Target: Cyclase

Target sequence: MVYVLIRHVVEDFSKWKPGFDEHGSTRKKSGSKGGMLFRTSDDPNSLAILFEWDTIENARKFTESAELKQKMEEVGVISKPEIIFLDKIEDVIV

Starting minibinder sequence: SNDDYEMDLEIIVATSVIRRLKSYEKKGKKKDAEKLKERFKKVYKEESDEAREALIEELKKLAEENKDNPELAEIYRESAELLESI

All structures here are computer models, and every effect on binding is predicted from them rather than measured.

## Mutant 1

Q: What does V13→P do in the binder's first helix?

A: It improves predicted binding and becomes the baseline, the design on which further mutations are made. Proline keeps valine's contacts with target I78 and S79 and adds K80, while binder I12 reaches target M72. Proline usually strains a helix, but here it may adjust the helix to fit.

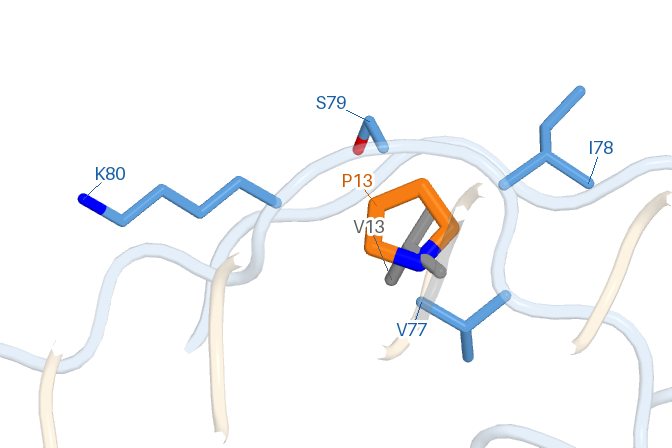
V13→P beside target V77, I78, S79 and K80, with the old side chain gray, the new one orange and target residues blue. Dashes in these pictures mark polar contacts in a single prediction; the description keeps to bonds found in a majority of the models.

## Mutant 2

Q: How does L9→D, a turn earlier, fare?

A: It ranks far worse and is dropped. Leucine rests against target K80 and P81. Aspartate keeps K80 and forms a salt bridge with target K69, but loses P81. The new charge pair apparently cannot replace the nonpolar packing.

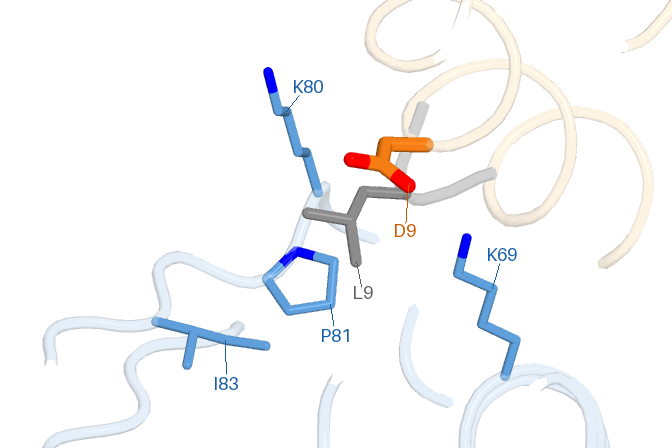
L9→D with target K69, K80, P81 and I83.

## Mutant 3

Q: What about V17→T with R19→K, both in the first helix?

A: The mutant is a better predicted binder, and both mutations are kept. Threonine only grazes target I78, which valine lay against. Lysine forms a salt bridge with target E73, which arginine hardly reached. That bridge could explain the gain, but neither mutation is tested alone.

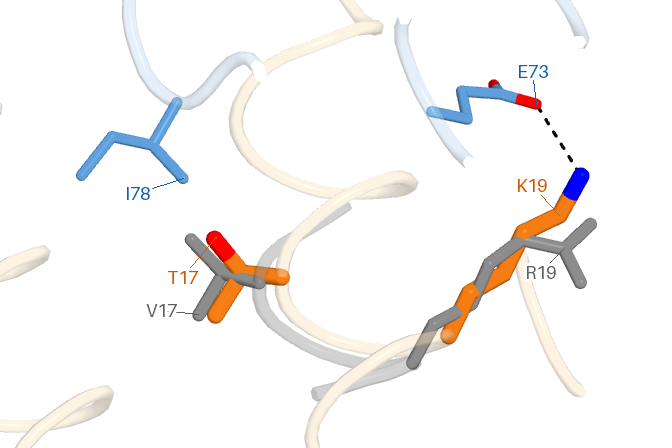
V17→T and R19→K with target E73 and I78.

## Mutant 4

Q: What happens with E6→P and D8→Y, early in the first helix?

A: Predicted binding is greatly reduced, so the baseline stays. Proline gives up glutamate's salt bridge with target K80, while tyrosine touches target K69 as aspartate did. The lost bridge or a disturbed helix may be responsible, though tyrosine's part cannot be separated.

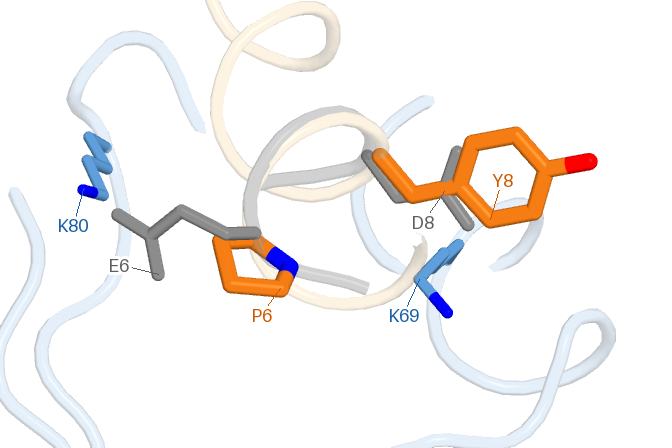
E6→P and D8→Y with target K69 and K80.

## Mutant 5

Q: How does E10→L in the first helix compare with the baseline?

A: It is predicted to destabilize the complex substantially and is set aside. Both side chains lie against target K80, but only glutamate can pair with its charge. In this baseline, that salt bridge may matter.

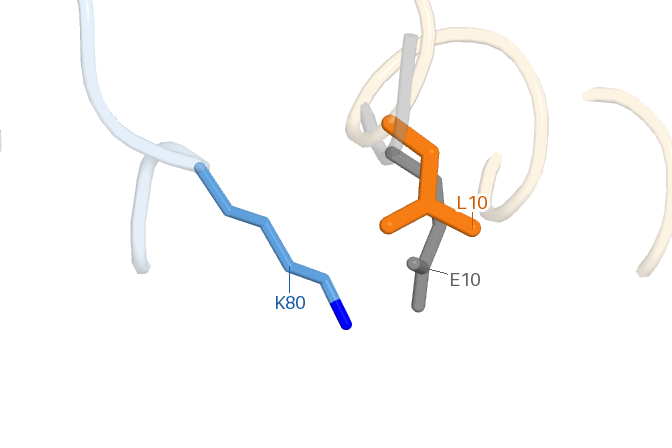
E10→L beside target K80.

## Mutant 6

Q: What comes of S16→G, midway along the first helix?

A: It ranks better and joins the baseline. Serine hydrogen-bonds to the backbone of target E73 and V77, whereas glycine merely brushes E73. Those losses do not explain the gain, although an unfavorable approach between the positive charges of binder R20 and target K15 also disappears in this model.

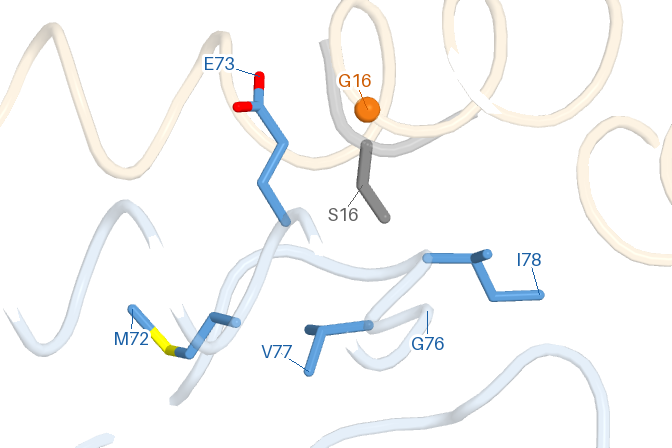
S16→G with target M72, E73, G76, V77 and I78.

## Mutant 7

Q: What if G16→D is combined with V43→L in the second helix?

A: This is a far poorer predicted binder, and neither mutation stays. In the baseline, glycine sits near target E73, and valine nestles against target V9, I78 and S79. The mutant cannot be placed reliably on the target. Crowding by either larger residue is possible, as is repulsion between aspartate and E73.

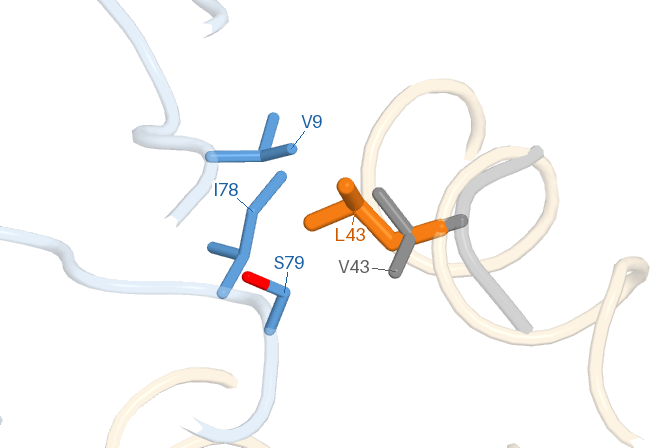
V43→L laid onto the baseline's pose, with target V9, I78 and S79.

## Mutant 8

Q: How does E10→L fare alongside K31→A in the second helix?

A: The pair is predicted to be helpful and is carried forward. Leucine again touches target K80 without a salt bridge, and binder position 31 has no lasting target contact before or after. Elsewhere, binder P13, R39 and Y44 gain contacts with target V77, I78 and S79, respectively. E10→L alone ranked far worse earlier, so the reversal may reflect K31→A, the intervening S16→G, or both.

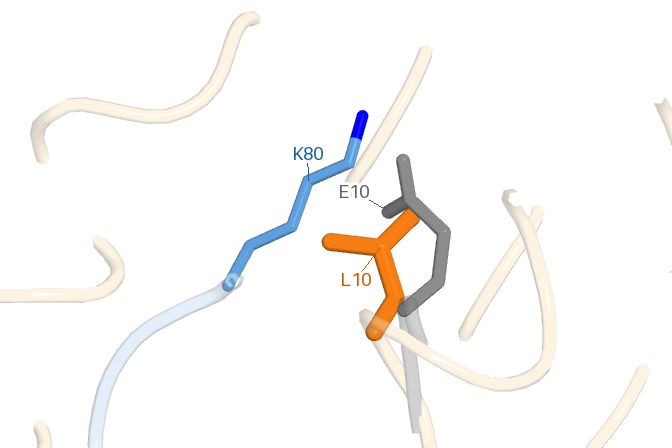
E10→L next to target K80.

## Mutant 9

Q: What do T17→I and L36→A, in the first and second helices, do together?

A: They sharply reduce predicted binding and are discarded. Isoleucine meets target I78 more fully than threonine, but alanine loses leucine's contact with target E11. Binder G16 also loses a backbone hydrogen bond to target E73. Either mutation could be responsible.

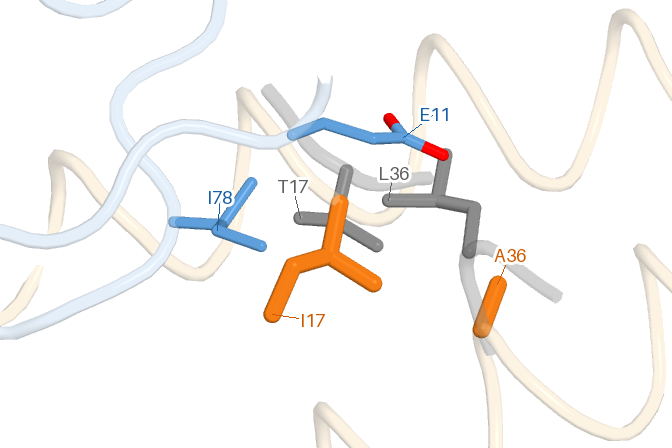
T17→I and L36→A with target E11 and I78.

## Mutant 10

Q: What is the effect of Y24→K, late in the first helix?

A: It is predicted to be very harmful, so tyrosine stays. Tyrosine leans on target E11 and hydrogen-bonds to both E11 and K15. The mutant's placement is too uncertain to show contacts, but lysine lacks the ring and hydroxyl that seem to suit this mixed-charge patch, and it might repel K15.

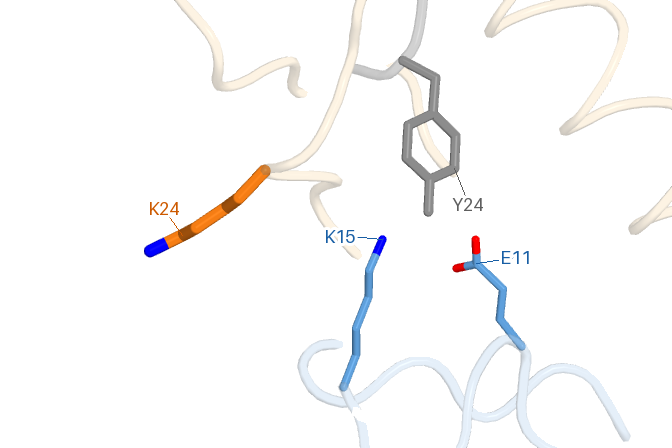
Y24→K laid onto the baseline's pose, with target E11 and K15.

## Mutant 11

Q: Where does I12→D in the first helix rank?

A: It ranks far worse, leaving the baseline in place. Isoleucine lies against target K69, M72 and E73. No dependable arrangement emerges for the mutant. Aspartate probably sacrifices nonpolar contact with M72 while bringing a negative charge near E73.

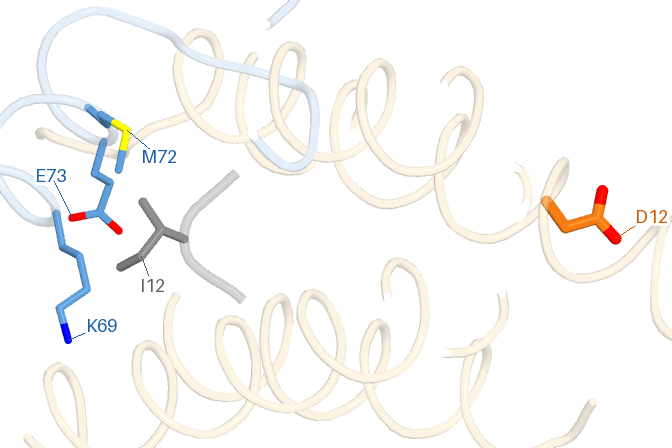
I12→D laid onto the baseline's pose, with target K69, M72 and E73.

## Mutant 12

Q: What does Y44→M do in the second helix?

A: Predicted binding falls steeply, and the mutation is dropped. Tyrosine touches target S79, while the mutant has no trustworthy modelled position. The rigid ring may support the interface or the binder's own fold in a way that flexible methionine cannot.

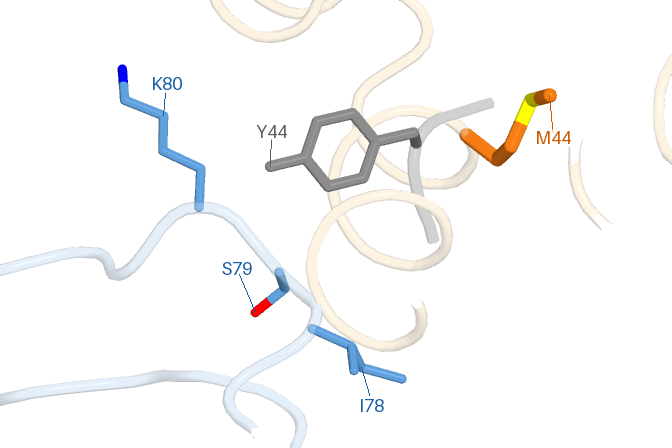
Y44→M laid onto the baseline's pose, with target I78, S79 and K80.

## Mutant 13

Q: What follows from the charge reversal E6→K in the first helix?

A: The mutant is a poorer predicted binder and is not kept. Glutamate forms a salt bridge with target K80, whereas lysine finds no stable partner. Together with the earlier mutant containing E6→P, this suggests that a negative charge is useful here.

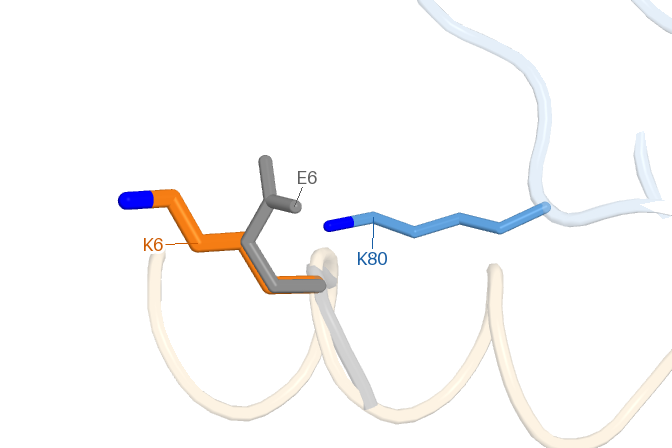
E6→K beside target K80.

## Mutant 14

Q: How does P13→I in the first helix turn out?

A: It is predicted to destabilize the complex strongly, so proline remains. Both residues touch target V77 and I78, but isoleucine trades S79 for P81. Binder L9 loses target K80, and binder T15 loses its hydrogen bond to target E73. With valine also ranking below proline, the ring may set the helix's position better than a branched side chain does.

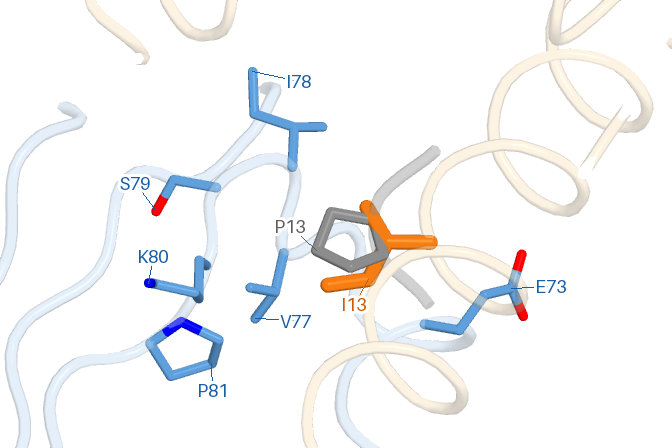
P13→I with target E73 and V77 through P81.

## Mutant 15

Q: What happens when T15→S in the first helix accompanies Y44→M?

A: The pair ranks far worse, and the baseline holds. Threonine hydrogen-bonds to target E73 and tyrosine contacts target S79, but the mutant's model is too uncertain to show what replaces them. Y44→M alone already ranks far worse, so the effect of serine is unknown.

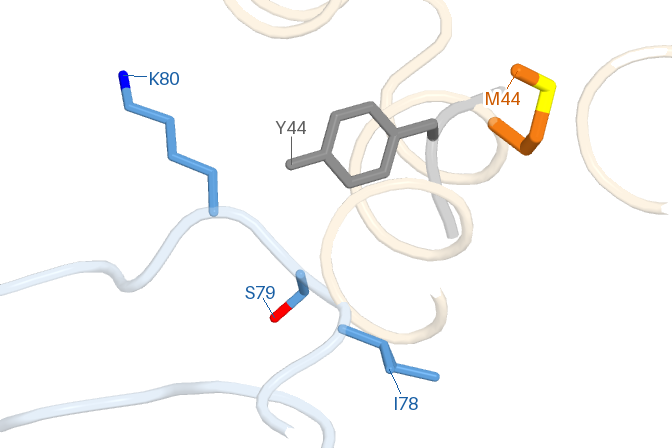
Y44→M overlaid on the baseline's pose, near target I78, S79 and K80.

## Mutant 16

Q: What about Y5→K in the first helix with E47→K in a loop?

A: Predicted binding is much reduced, and neither is adopted. Binder K5 gains a salt bridge with target E64 but loses tyrosine's packing against target T63 and its hydrogen bond to that backbone. Binder K47 loses glutamate's faint contact with target K80, and binder R39 loses its salt bridge with target D43. The mutations' separate shares are unclear.

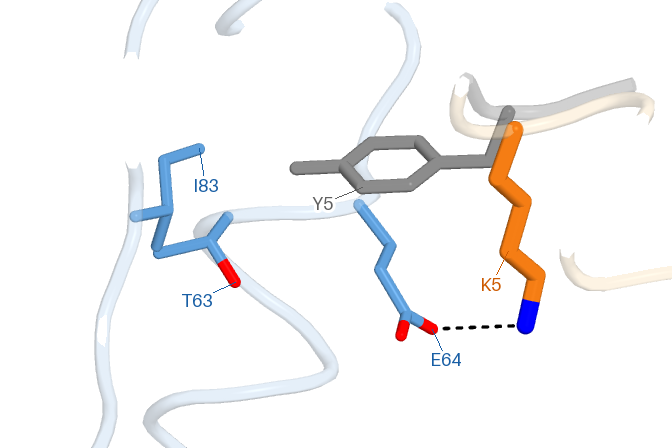
Y5→K with target T63, E64 and I83.

## The overall best design

Mutant 8 ranks far better than the starting design, and its interface is predicted with confidence. It carries E10→L, V13→P, S16→G, V17→T, R19→K and K31→A.

Final sequence: SNDDYEMDLLIIPATGTIKRLKSYEKKGKKADAEKLKERFKKVYKEESDEAREALIEELKKLAEENKDNPELAEIYRESAELLESI

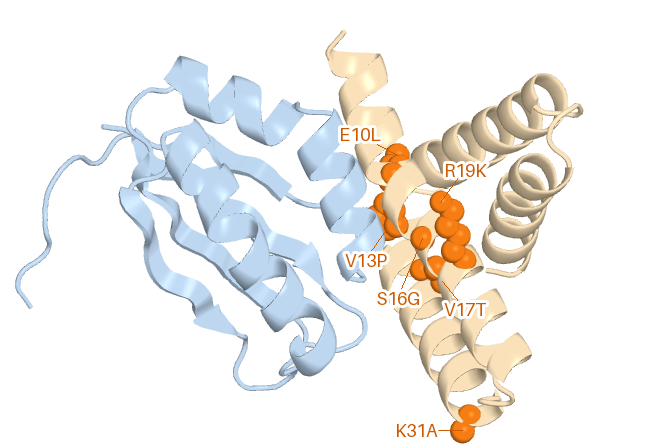
The final complex, with the target pale blue, the binder pale orange and side chains that differ from the start as orange spheres.

## What this target wants from a binder

The predictions favor a largely nonpolar center, with binder L9 against target K80 and P81, binder I12 against target M72, and binder P13, V43 and Y44 along target V77 to S79. Proline is preferred to valine or isoleucine at binder position 13, and glycine to serine at 16.

Around this center, the favored design matches the target's polar groups. Binder E6 and D8 pair with target K80 and K69, while binder K19, R20 and R39 pair with target E73, E11 and D43. Binder Y5 and Y24 combine ring contact with hydrogen bonding at opposite ends of the first helix. Of these, only E6 and Y24 are tested individually.

The predictions disfavor aspartate at binder positions 9 and 12, lysine at 6 and 24, and methionine at 44. A new salt bridge does not ensure better predicted binding when packing is lost, and leucine at position 10 is favored only in the company of other changes.